A loop proline is the landmark of this site on the CRISPR-associated endoribonuclease Cas2 from Negativicutes, lying between an arginine-rich helix and a strand. The binder is a nanobody, numbered sequentially along its chain. All structures here are computed, and each effect on binding is a model's judgment of the interface rather than a measurement.

Target: MKKFIVLIIYDIVDNKIRLKMVKCLERYGVRVQKSAFEALLNRKQYDAMIRQCSRLINPNIDSLRIYILDDLVKIYTWGIGERKEQDCVIL

Starting nanobody: QVQLVETGGGLVQAGGSLRLSCVASGGTFELLTVGWFRQAPGKERDFVAGINLGDGNTYYQDSVKGRFTISRDNAKNTVYLQMNSLKPEDTAVYYCKALALYTDPYVLVEYVWGRGTLVTVSS

Predicted structure:
Amino acid sequence: MKKFIVLIIYDIVDNKIRLKMVKCLERYGVRVQKSAFEALLNRKQYDAMIRQCSRLINPNIDSLRIYILDDLVKIYTWGIGERKEQDCVIL
Amino acid sequence: QVQLVETGGGLVQAGGSLRLSCVASGGTFELLTVGWFRQAPGKERDFVAGINLGDGNTYYQDSVKGRFTISRDNAKNTVYLQMNSLKPEDTAVYYCKALALYTDPYVLVEYVWGRGTLVTVSS
């Protein structure tokens, strides 16, 4: 199956729900910021991920943002993104 | 491409009721979430009510809790907003918004907005 890069960004108010989002997204990708994951997914994995993650969002107070990135996108990183740092940049 | 059409808006006196409908059509898709938003004159578009279609969980802005109910019709790709005990401050254009998962492998997730339906609540 063809794979594509997905960037998942969220803002979740409740700490317990935020932890559930982290646990969910760790099955699919890598944490690149405190509230952001990158994943390399096929269509089946993507569909499973979005179904699980959408359940965790309270649309009154939370947000979920997903970007589907093509091969032509260039990603620049500085700090933890290039090296494994012990602290996350996003609080 | 999925299209959303809202119906059921109109003029109603304070204390009255309206039921809005949001009908989704156009192609092969699954709706994951549906929400109602409203925009009063001179105001930003605000969340009103939402439903996750996978688990049935519902969410409401505090100002509408107990007065508004979001629901769905399993057979018709339709989500409703029952609005009871309407107040003049509920006057707005009401929009539905959906998160759609397409069978097309190149369109994976899309937020779709309806065109809106006007609700006017007179005092």

Each variant is compared with the parent sequence, the best design up to that point. Mutations are always in the binder.

## D55S, T103G, D104S, L108G

In CDR2, D55 grazes target R55. In CDR3, T103 brushes target R43, the D104 backbone hydrogen-bonds to it, and L108 rests against target F4, R43, Y46 and I68. Predicted affinity for the target: improved. This becomes the parent sequence.

The new residues make only light contact, but binder N52 gains hydrogen bonds to the backbone of target R55 and I57. Smaller side chains may let the nanobody settle differently, though no single mutation can be credited.

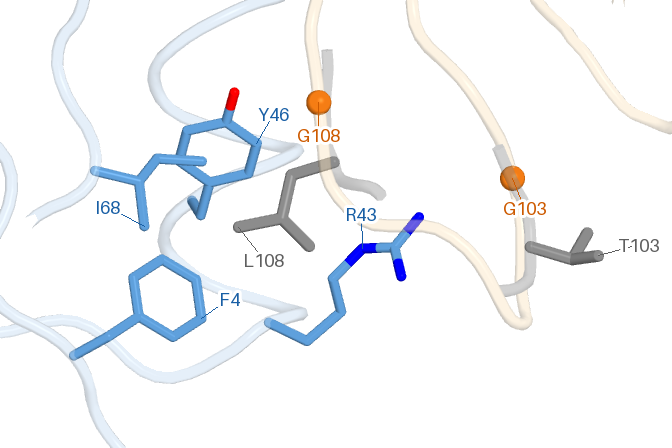
L108G and T103G near target F4, R43, Y46 and I68, with old side chains gray, new ones orange and target residues blue. The close-ups each come from a single predicted structure, whose polar contacts are dashed; the description keeps to bonds found in a majority of the models.

## G54Y, S104L

Binder G54 hydrogen-bonds through its backbone to target R55, and binder S104 skims target R43. Against the parent sequence, this variant is predicted to bind far more weakly and is dropped. No reliable pose emerges, so crowding by either larger side chain is only a guess.

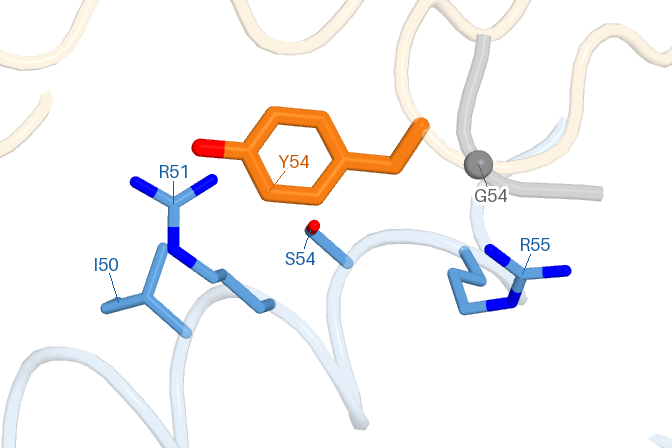
G54Y beside target I50, R51, S54 and R55.

## S55Q, Y59Q

Binder S55 lightly touches target R55, while binder Y59 lies against target N58 and P59. The pair appears to impair modelled binding severely and is not kept. The complex is too uncertain to read, but aromatic rings pack well on proline, and glutamine may be a poor substitute.

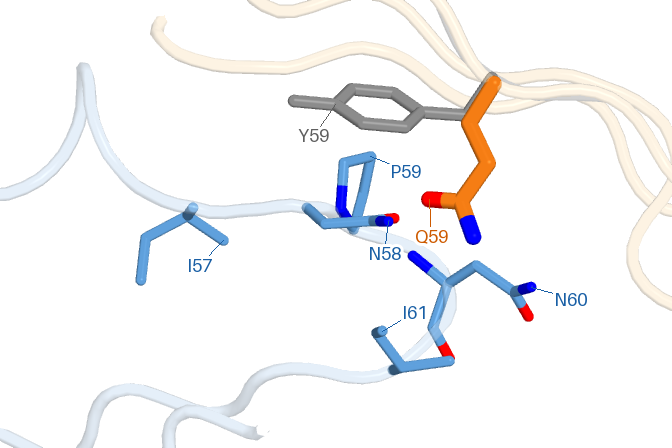
Y59Q, overlaid on the earlier pose, with target I57 through I61.

## S55D

Binder S55 sits at the fringe of target R55. If we restore the original aspartate, we expect much looser binding, so serine stays. The model finds no dependable pose, even though an acid might seem to suit a nearby arginine. The starting design accommodates D55, so the penalty probably depends on the accompanying CDR3 residues.

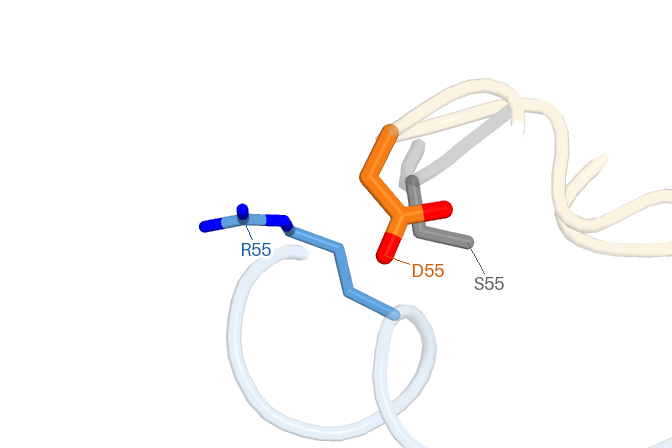
S55D next to target R55.

## L101H

Binder L101, in CDR3, lies on the target helix at D47, I50 and R51. With L101H, computed affinity improves, and the mutation is carried forward.

Histidine packs against target Y46, D47 and I50 and hydrogen-bonds to D47, while binder L32 regains contact with I50. A polar ring plausibly suits this boundary between hydrophobic and charged surface.

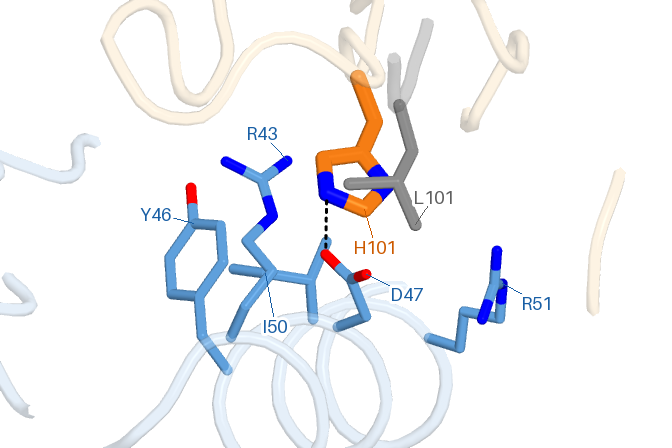
L101H among target R43, Y46, D47, I50 and R51.

## L32Y, G54R

Binder L32, in CDR1, covers target I50 and S54, and binder G54 has its backbone bond to target R55. The variant is predicted to bind far more weakly than the parent sequence and is set aside. It cannot be placed with confidence. Tyrosine may be too large against the helix, or arginine may be repelled by target R55.

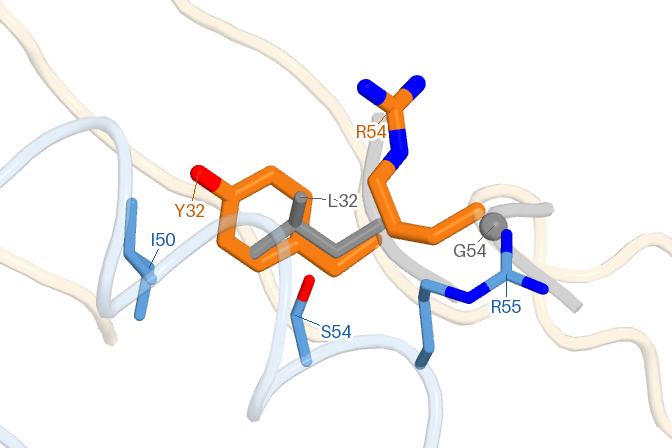
L32Y and G54R facing target I50, S54 and R55.

## H101L, G103L, V107G

Binder H101 contacts target Y46, D47 and I50. Binder G103 and V107 brush target R43, and V107 also brushes I68. These mutations appear to impair predicted binding, and the parent sequence stands.

L101 meets target I50 and R51 but cannot form the hydrogen bond to D47, while L103 and G107 touch only lightly. Losing histidine is the likeliest cause, given the result for L101H alone.

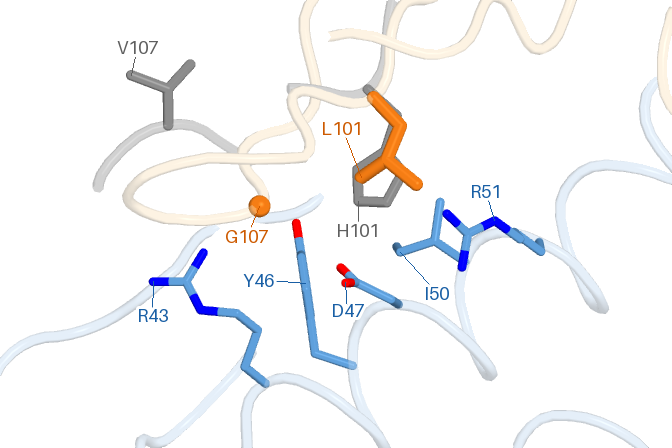
H101L and V107G with target R43, Y46, D47, I50 and R51.

## T58L, V107G, E110N

Binder T58 and E110 have no stable contact, and V107 grazes target R43 and I68. If we introduce all three mutations, the model gives tighter binding, and they enter the parent sequence.

L58 stays off the target, but CDR3 now engages the strand. N110 hydrogen-bonds to target R65, V109 pairs backbone to backbone with target I66, and Y111 bonds to the backbone of target L64, against which binder L99 packs. Glycine may give the loop the freedom to do this. The gains seem to outweigh H101 losing its hold on target D47.

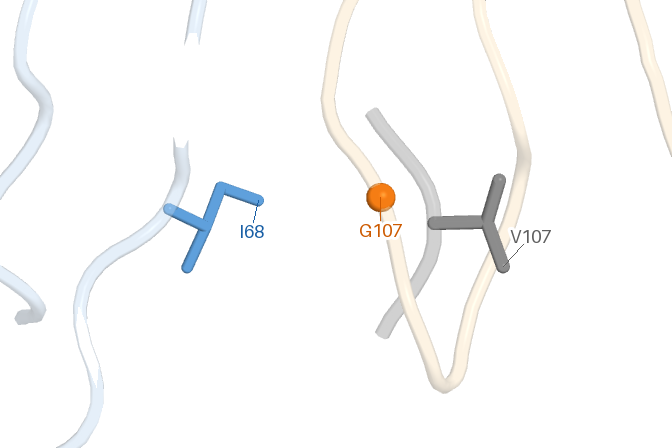
V107G near target I68.

## Y59E, S104N

Binder Y59 rests on target N58 and P59, and binder S104 just reaches target R43. Predicted affinity: worsened, so neither mutation is kept.

E59 packs on and hydrogen-bonds to target N58 but gives up P59, while N104 remains peripheral. The new bond probably does not repay the lost packing of ring on proline.

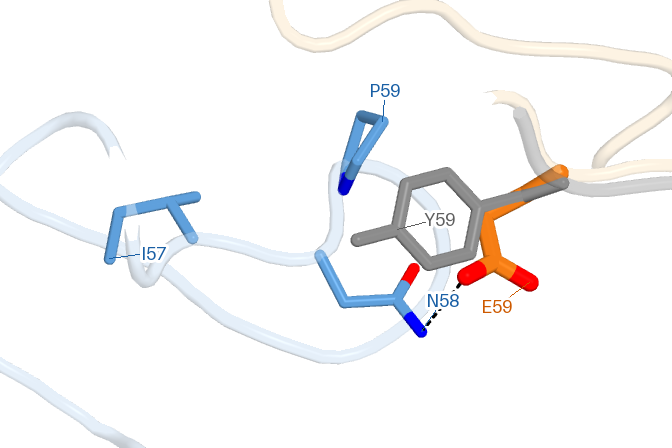
Y59E beside target I57, N58 and P59.

## L99R, S104W, G108R

Binder L99 packs against target L64, S104 skims target R43, and G108 lies lightly over target Y46, I66 and I68. Compared with the parent sequence, the variant is expected to bind far more weakly and is discarded. No convincing pose remains. Charges on hydrophobic surface and added bulk are both plausible causes.

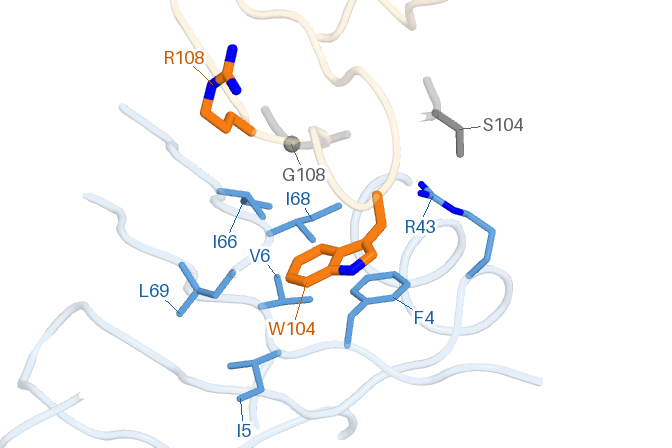
S104W and G108R, overlaid on the earlier pose, near target F4, R43, I66 and I68.

## E30R, N57K

Binder E30 no longer has its initial salt bridge to target R51, and neither it nor binder N57 makes a lasting contact. The pair appears to improve predicted binding and is adopted.

R30 sits close to the like-charged target R51, and K57 stays clear of the target, so their contacts do not explain the gain. Elsewhere, the backbone of binder G107 gains a hydrogen bond to target Y46.

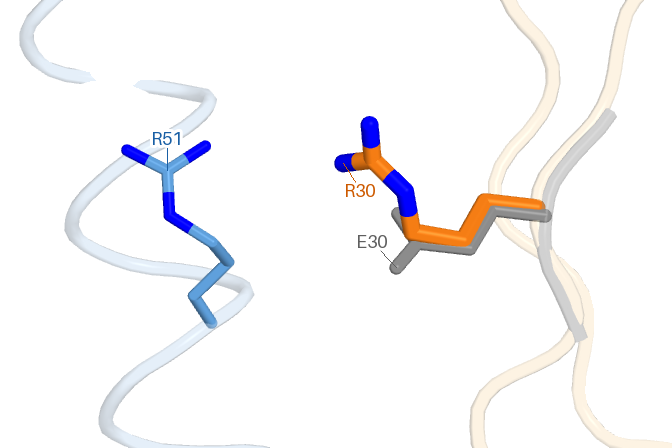
E30R near target R51.

## G50E, G107H, V109I, Y111A

Binder G50 grazes target P59, and G107 bonds to target Y46. Binder V109 packs on target I50 and I66 and pairs with the I66 backbone, while Y111 contacts target S63 and L64. If we introduce these mutations, we expect much looser binding, and the parent sequence is retained. With no trustworthy pose, the cause is unclear, though the CDR3 changes may disrupt the grip on the strand.

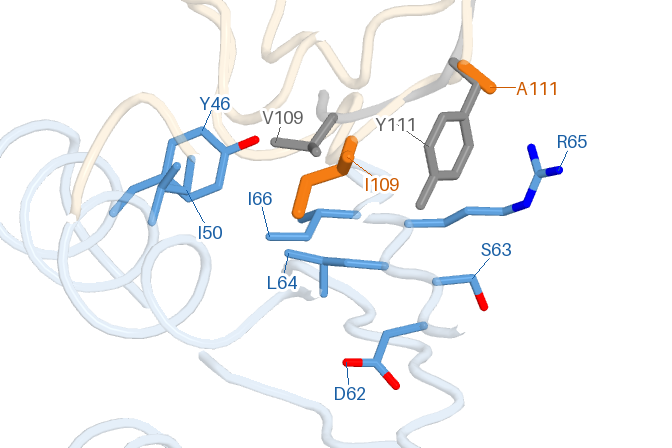
V109I and Y111A, overlaid on the earlier pose, with target Y46, I50 and D62 through I66.

## G54I, A100V, G103L

Binder G54 has its backbone bond to target R55, while A100 and G103 make no consistent contact. Computed affinity: improved, and the variant becomes the parent sequence.

I54 packs against target R55, L103 grazes target R43, and V100 stays out of contact. Framework residue F47 also gains packing on target P59. Isoleucine may help by covering the arginine's aliphatic stem, although its effect is not isolated.

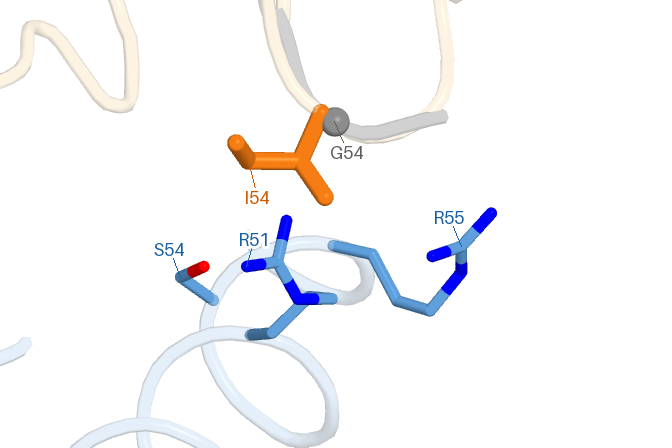
G54I beside target R51, S54 and R55.

## L103I

Binder L103 makes glancing contact with target R43. The variant and the parent sequence are predicted to bind about equally, so leucine stays. I103 hydrogen-bonds to target R43 through its backbone, but side-chain branching seems to matter little at this edge.

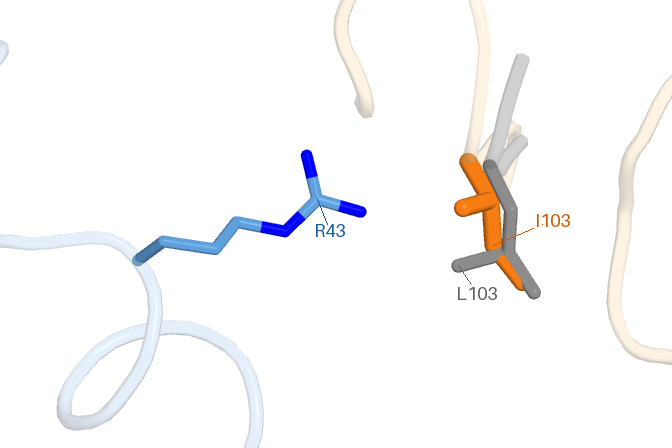
L103I next to target R43.

## L103T, G108L, N110E

Binder L103 brushes target R43, G108 brushes target Y46, I66 and I68, and N110 hydrogen-bonds to target R65. The set appears to impair modelled binding greatly and is rejected.

T103 makes a backbone bond to target R43, but L108 adds no real packing. E110 forms no salt bridge with target R65, and binder Y111 loses its bond to target L64. A loosened hold on the strand is a likely cause.

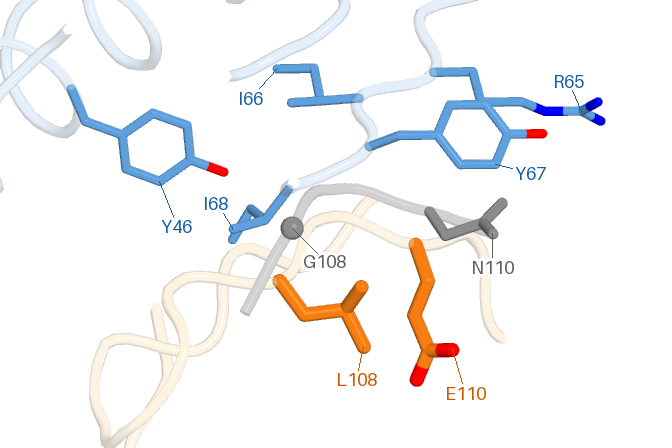
G108L and N110E with target Y46 and R65 through I68.

## N110K

Binder N110 hydrogen-bonds to target R65. If we introduce lysine, the prediction is looser binding, so asparagine stays.

K110 only grazes target L64, and binder Y111 shifts its bond from the backbone of target L64 to that of D62. Charge repulsion may contribute, but glutamate also misses R65, suggesting that a short, neutral amide fits best.

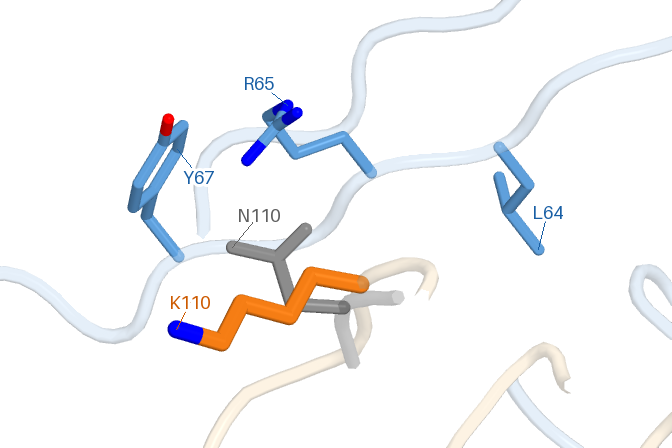
N110K near target L64, R65 and Y67.

## R30N, I54M, Y59R, G107K

Binder R30 lies near target R51, I54 on target R55, and Y59 on target N58 and P59, while G107 bonds to target Y46. Predicted affinity: much worse, leaving the parent sequence unchanged. The pose is unresolved, and losing Y59 or G107 could each be responsible.

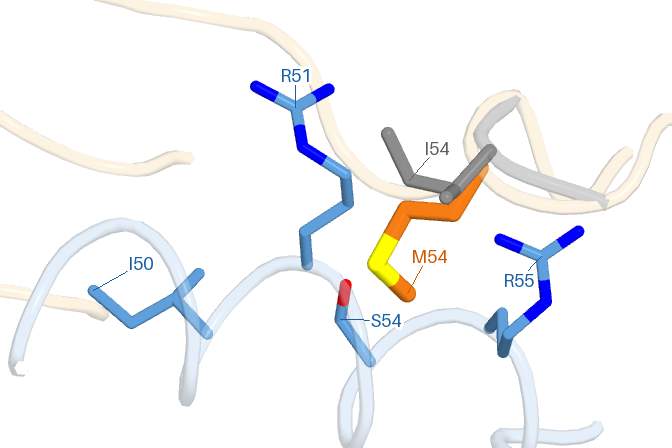
I54M, overlaid on the earlier pose, with target I50, R51, S54 and R55.

## R30Q, Y59N, V109Y

Binder R30 neighbors target R51, Y59 covers target N58 and P59, and V109 sits between target I50 and I66. The variant is predicted to bind far more weakly than the parent sequence and is dropped. No credible pose is found. Tyrosine may overfill the valine's space, and the ring on P59 is again removed.

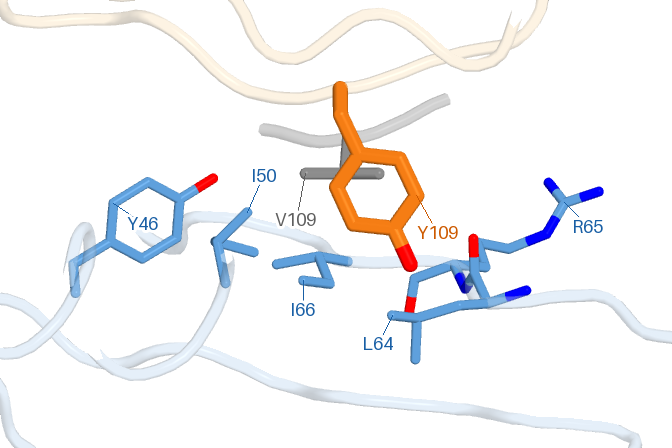
V109Y among target Y46, I50, L64, R65 and I66.

## What the target wants

The best design is the variant that adds G54I, A100V and G103L. Its modelled interface is confident, and its predicted binding is far better than that of the starting nanobody.

Final sequence: QVQLVETGGGLVQAGGSLRLSCVASGGTFRLLTVGWFRQAPGKERDFVAGINLISGKLYYQDSVKGRFTISRDNAKNTVYLQMNSLKPEDTAVYYCKALVHYLSPYGGVNYVWGRGTLVTVSS

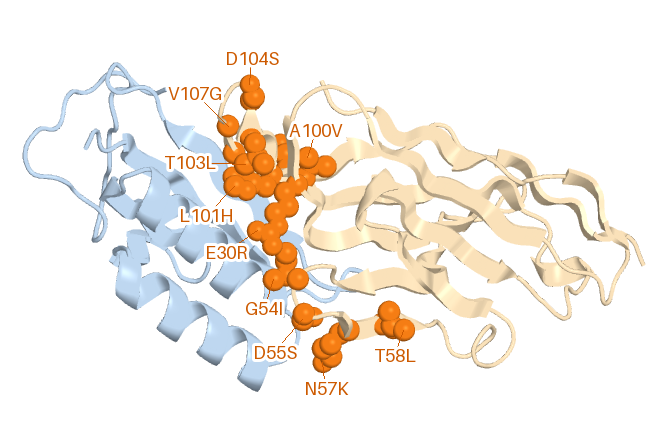
The final complex, with the target pale blue, the binder pale orange and side chains that differ from the start as orange spheres.

On the target helix, the predictions favor binder L32 and H101 against I50, with I54 and S55 beside target R55. Binder N52 supplies hydrogen bonds to the backbone of target S54, R55 and I57. At target P59, they favor aromatic cover from binder F47 and Y59. Every variant replacing Y59 fares worse, though none changes it alone.

Along the strand, they favor compact binder V109 pairing with target I66, neutral N110 bonding to target R65, and L99 and Y111 holding target L64. Glycines at binder 107 and 108 seem to leave room for this arrangement, while binder 103 accepts leucine or isoleucine.

The predictions disfavor aspartate at binder 55, a charge at 110 and, less certainly, bulk at 104, 108 or 109. Simple charge matching is a poor guide here, since acids placed near the target's arginines bring no computed gain in these variants.